How does a small protein grip a patch of leucine, valine and methionine with charged residues around its rim? Greasy side chains offer few hydrogen bonds to steer a partner, so shape matters, and any polar group buried against them pays for the water it sheds. Such is the site on this bacterial GTP-binding protein, and the binder is a helical minibinder of 74 residues. Every structure and outcome here is a computed prediction, not a laboratory measurement.

Target: MKIGEIAVITHNTQTSEDFIKSICKKIDVKNGIVSFGRFDANDQLGLHLYGISLDKEDKNVSWDLISRKMLAYIIFFDWENFSSLETINPILDKFSNNVTAPIIIVANVKDMDQPPIPKSFFINKGIAFSANCRFLFGQAEQPESARKIMVLITNMLLEKVAG

Starting binder: MDDDDDDEFDMFPIIVGLIIFLFETFPDDEDELVDLVKRIMKKFSPSQRRKFKKLLKSLKKNGLDDLVDAVDED

Co-folded model of the target and the binder:
Amino acid sequence: MKIGEIAVITHNTQTSEDFIKSICKKIDVKNGIVSFGRFDANDQLGLHLYGISLDKEDKNVSWDLISRKMLAYIIFFDWENFSSLETINPILDKFSNNVTAPIIIVANVKDMDQPPIPKSFFINKGIAFSANCRFLFGQAEQPESARKIMVLITNMLLEKVAG
Amino acid sequence: MDDDDDDEFDMFPIIVGLIIFLFETFPDDEDELVDLVKRIMKKFSPSQRRKFKKLLKSLKKNGLDDLVDAVDED
């Protein structure tokens, strides 16, 4: 069986655990810094989700995640709290230089009815997207958001394999 | 080229596993997933298509017949 490892990087612990539960239905405690969830998708693939909270994260753990060959990275920030976005910017800069796996940036929202994001938003925040980076609105606790994120990751992996 | 090919071949079982996960976890979106796989298969080389089809058929369970049939039609 192959193991697909996915990092879920969030501003706070609740968001990463909500997302892991939306896929894995439970949390397996690992070491108090990282929340861990496991889903055996089939006889060929197990999914291991690692939830890393930046408000409680040991900075060395973030660097270890960059050096691992993760299947994908999912990064949440709070749409109504832009300080959460500033917290993830340094990690995004390092990922865009060192990571070729899909990177999904999710603006966590209370209401999915959001206007389209203008390109100027990202430019004004100094966010440079690599070819392997995508952005969407989501709700970490909702299975529909988990579905959209995982479909997007699958599509990106298929495109990468196809060239 | 060989390094890229090796990485692509190592990824096929993982991608098949992800597709099965999506069908089992979110079954209402089967048609969307079939269309996605068809579009991406058109970009594969003949060798990549053959390997992907073989892996998909070897994991044939849980209602994957429509996906296998769709991939075979291309």

The binder's first helix lies across the patch, and its second runs along the target helix that carries R147 and L158. Each trial edits the working design, the best binder so far, and is compared with it.

Trial 1 makes the edit I40T in the second helix, and the binder is now predicted to bind more readily. Isoleucine rests against target L158 and E159, while threonine keeps only L158. A smaller side chain with a hydroxyl may suit this border between grease and charge. T40 joins the working design.

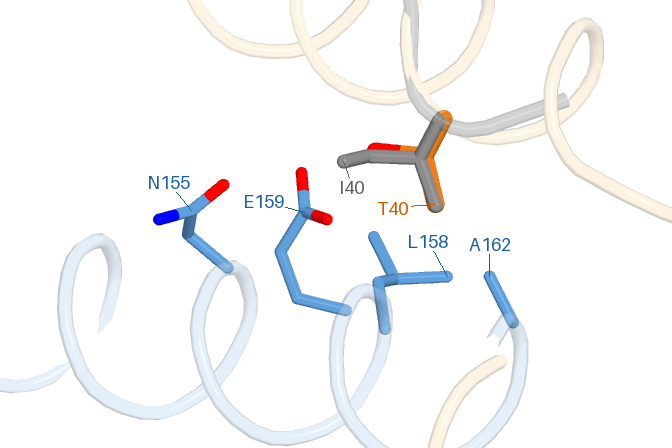
I40T near target L158 and E159, with the old side chain gray, the new one orange and target residues blue. Throughout, dashed lines are the polar contacts of just the one model drawn; the description keeps to bonds found in a majority of the models.

In trial 2, the predicted effect of L18Q and D29E is weaker binding. L18, in the first helix, sits against target L47, and D29, in the following loop, against target R147. The variant finds no reliable placement. Burying glutamine's amide seems costlier than lengthening an acid, but the edits are not separated, and both are dropped.

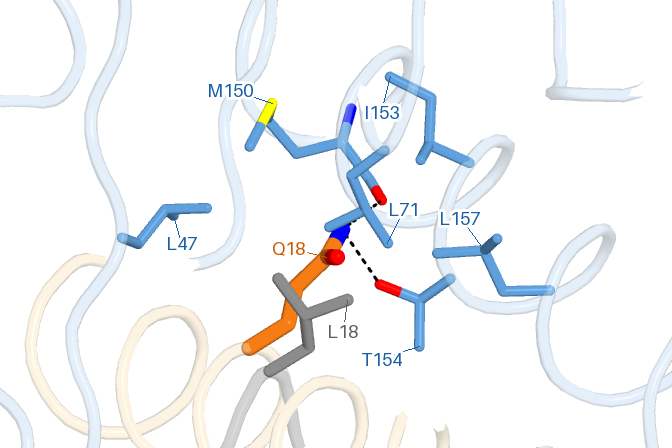
L18Q among target L47, L71, M150 and L157.

Trial 3 applies I14M, F26L, L36Q and K43E, which strongly disfavor predicted binding. I14 meets target L45 and L71, F26 covers target P143, A146 and R147, and L36 lies on target N155 and L158. K43 grazes target E159, which a glutamate could repel. With no trustworthy complex to inspect, any of these could be responsible, and none stays.

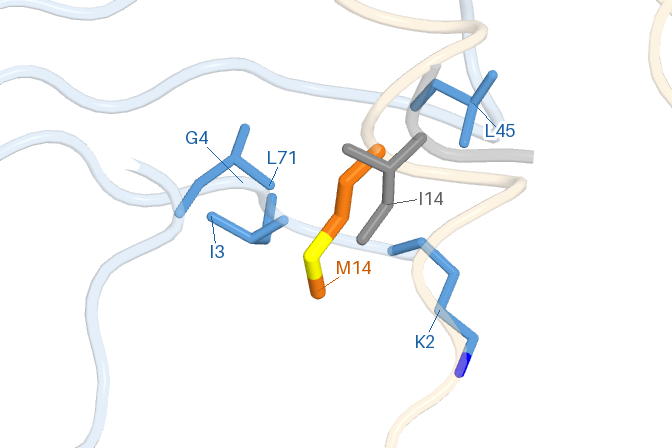
I14M beside target K2, L45 and L71.

Trial 4, F12Y with F52I, weakens modelled binding. F12 in the first helix touches target V161, and F52 in the third touches target L158. Adding a hydroxyl to one ring or removing the other ring could spoil this nonpolar fit, though the variant's position is too uncertain to tell. Both phenylalanines remain.

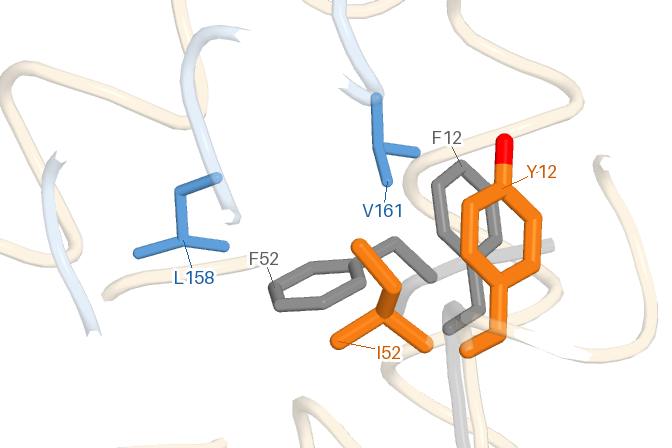
F12Y and F52I near target L158 and V161.

Versus the working design, trial 5's variant with L18Q, I20V, F21Y and L22M is predicted to be a far weaker binder, and is set aside. F21 nestles among target I23, F39, L47 and M150, with L22 on target M150 and V151 and I20 brushing target A41 and N42. No dependable arrangement emerges, plausibly because Q18 and Y21 bring polar groups into the oily center.

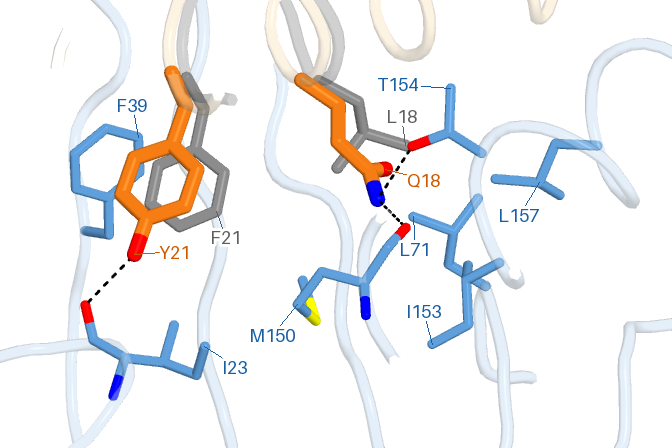
L18Q and F21Y among target I23, F39, M150 and L157.

Given I15L, F21I, D29K and F52L in trial 6, the binder is expected to bind far less readily. I15 normally lies on target L157, L158 and V161. Three edits reshape hydrophobic contacts, while D29K puts a positive charge where target R147 could repel it. The variant cannot be placed with confidence, so the cause stays open and the set is discarded.

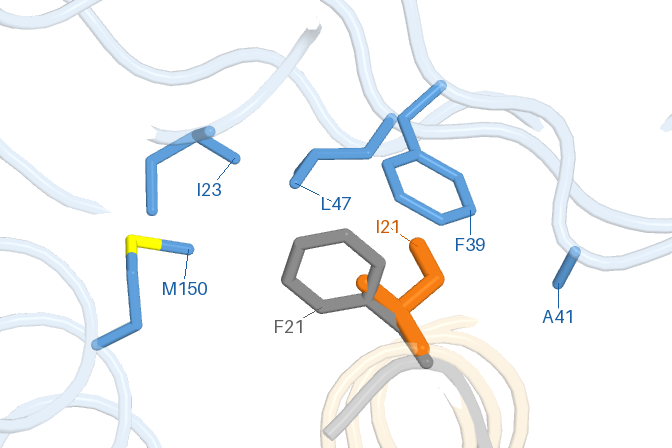
F21I facing target I23, F39, L47 and M150.

With D4S in trial 7, predicted binding gets neither stronger nor weaker. Neither side chain holds a lasting contact from the binder's N-terminal tail, so the lost charge presumably matters little. D4 stays.

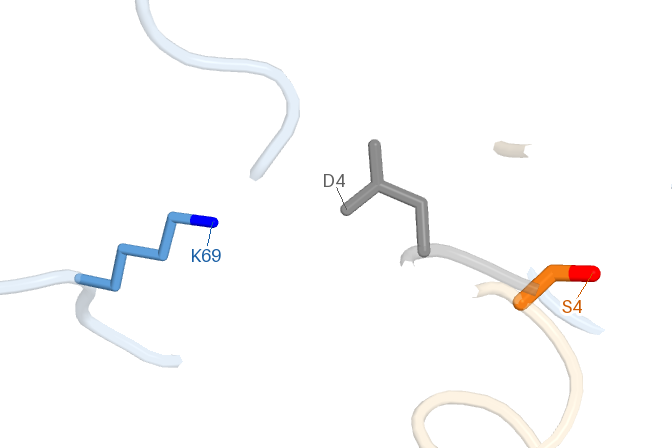
D4S with target K69.

Trial 8's V37M, in the second helix, is roughly neutral for computed binding. Neither residue steadily touches the target, but contacts shift elsewhere. Binder R39 gains a hydrogen bond to target N155, for example, while binder I15 leaves target V161. Gains and losses seem to cancel, and V37 is retained.

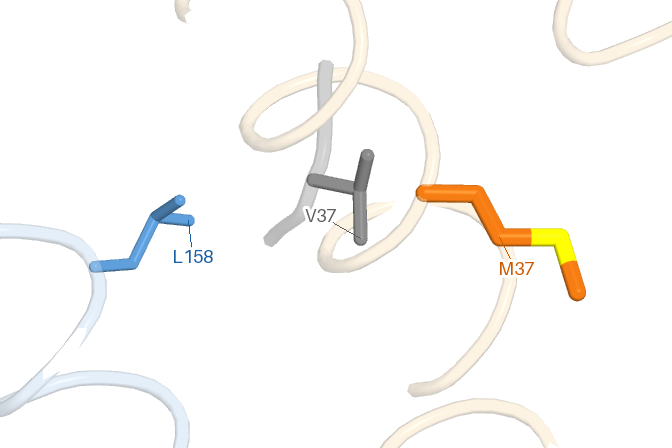
V37M with target L158.

Trial 9, E32D with K57R, strengthens predicted binding. The shorter acid in the second helix keeps the salt bridge to target R147, and position 57 in the third has no steady contact either way. Binder L18, I20 and F26 newly reach target L71, F39 and I23 respectively, while binder I14 leaves target L45. The binder may be settling more snugly, though neither edit can be credited alone. Both carry forward.

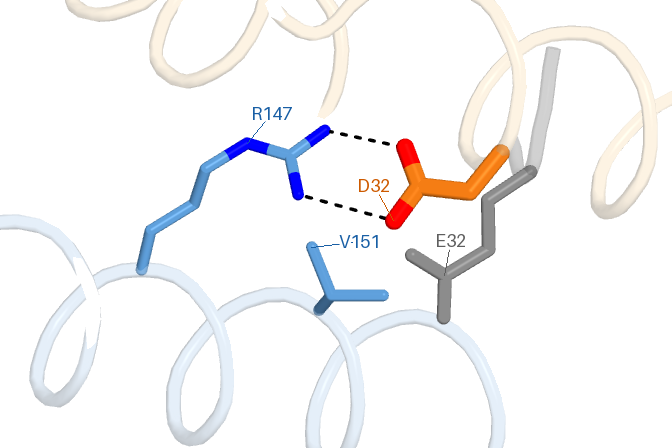
E32D beside target R147 and V151.

Trial 10's variant, with F12Y, I19Y, F26H and K61S, is modelled as much the weaker binder. F12 on target V161 and F26 on target I23, P143 and R147 both become more polar, and I19, which skims target T154, grows bulkier. Serine may be too short to replace K61's hydrogen bond to the backbone of target A41. No credible complex is available to distinguish these possibilities, and all four edits go.

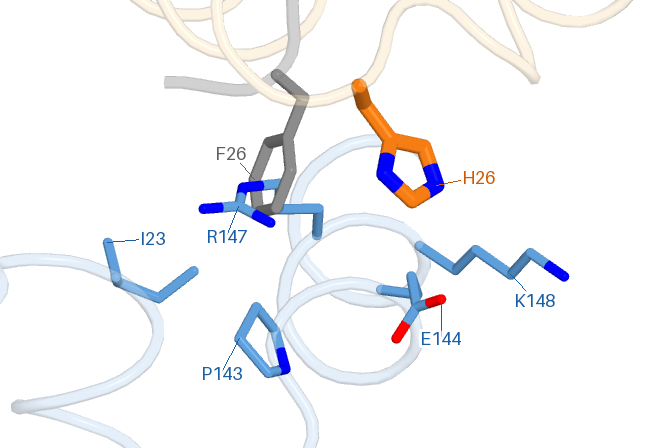
F26H near target I23, P143 and R147.

With M1S, D3L, P13I and F21M in trial 11, the binder is predicted to bind more readily. S1 and L3 bring the tail into light contact around target V161. I13 keeps proline's contact with target K2 and adds target L45, and removing proline may steady the first helix. M21 meets the same target I23, F39, L47 and M150 as phenylalanine, so a ring appears unnecessary there. Binder D10 also gains a salt bridge to target K2. The edits share the credit and enter the working design.

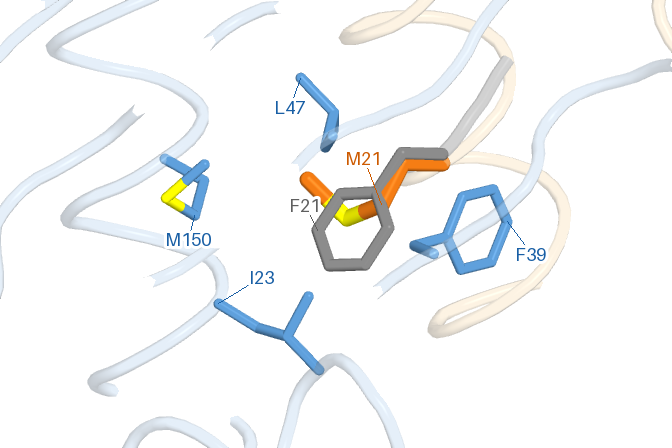
F21M among target I23, F39, L47 and M150.

In trial 12, the expected effect of L33M is weaker binding. This second-helix position trades a glancing touch on target R147 for one on target V151. Binder D32 loses its salt bridge to that arginine, and binder D29 swaps a backbone hydrogen bond to it for a salt bridge. Leucine may help hold these neighbors in place, and it stays.

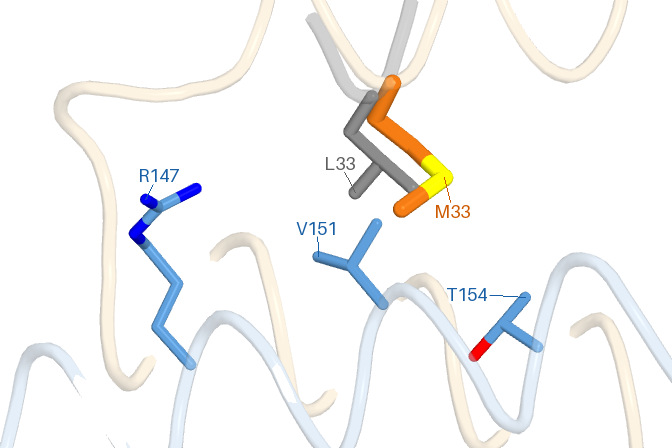
L33M near target R147, V151 and T154.

Trial 13 applies M11L in the first helix, which disfavors modelled binding. Methionine spans target L71, L157 and V161, whereas leucine touches only V161. The shorter, branched side chain apparently lacks the reach, so M11 is kept.

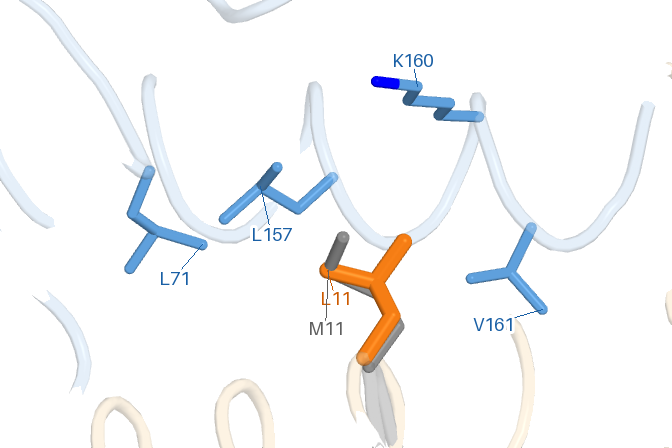
M11L beside target L71, L157 and V161.

Trial 14 combines I15L, L18H, Q48M and N62M, and greatly weakens predicted binding. L18H puts a polar ring where leucine meets target L47, and I15L reshapes the contact with target L157 and L158. Methionine cannot reproduce Q48's hydrogen bond to the backbone of target V161, while N62 has no regular partner. The variant's placement is unresolved, and nothing is adopted.

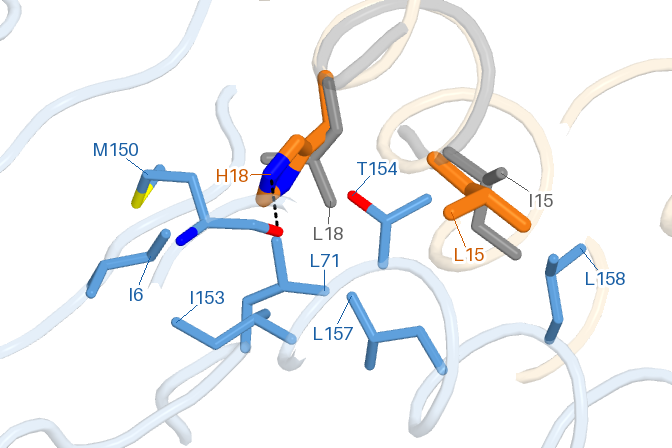
L18H and I15L among target L71, T154, L157 and L158.

Trial 15's variant, T40V with K42R, is computed to be a far weaker binder and is not kept. Valine still rests on target L158, and position 42 stays out of steady contact. Despite gains elsewhere, binder F44 leaves target A162 and binder Q48 loses its bond to target V161. A role for threonine's hydroxyl would fit trial 1, but K42R is not ruled out, and the local contacts do not explain so large a drop.

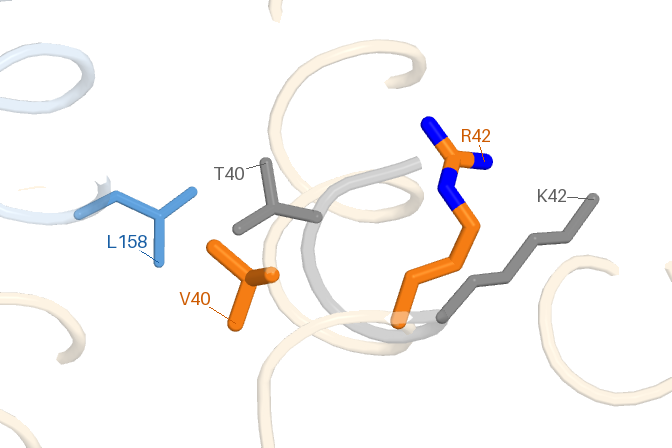
T40V and K42R with target L158, the old binder laid onto the new pose.

Given D10E and L33M in trial 16, the binder is expected to bind less readily. The salt bridge from position 10 to target K2 fades to a slight touch, M33 grazes target T154, and binder D29 again loses its backbone hydrogen bond to target R147. Since L33M is unfavorable alone, the cost of D10E is uncertain. Neither is kept.

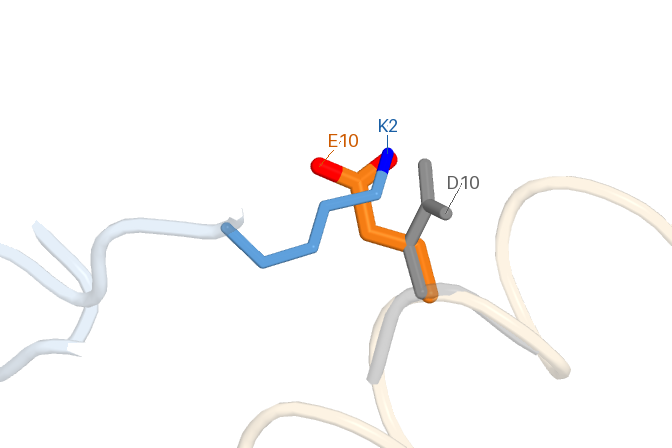
D10E beside target K2.

The best design overall comes from trial 11 and carries M1S, D3L, P13I, F21M, E32D, I40T and K57R. It is predicted to bind far better than the start, with a confidently modelled interface.

Final binder: SDLDDDDEFDMFIIIVGLIIMLFETFPDDEDDLVDLVKRTMKKFSPSQRRKFKKLLRSLKKNGLDDLVDAVDED

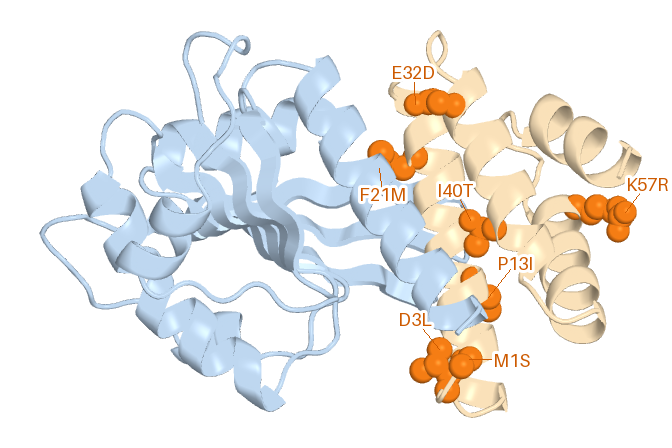
The final complex, with the target pale blue, the binder pale orange and side chains that differ from the start as orange spheres.

The predictions favor a hydrophobic first helix. Binder M11 supplies the reach to target L71, L157 and V161, while F12, I13, I14, I15, L18 and L22 extend the nonpolar face. Flexible M21 fits among target I23, F39, L47 and M150, and F26 covers target P143, A146 and R147.

At the rim, they favor complementary polar groups: binder D10 for target K2, D29 and D32 for target R147, K43 for target E159, and Q48 for the backbone of target V161. Small, polar T40 suits the edge by target L158.

The clearest edits to avoid are M11L and L33M, each unfavorable in prediction on its own. Polar groups at binder positions 12, 18, 21 and 26, and like charges facing target R147 or E159, also look unfavorable, though that evidence comes only from combined edits.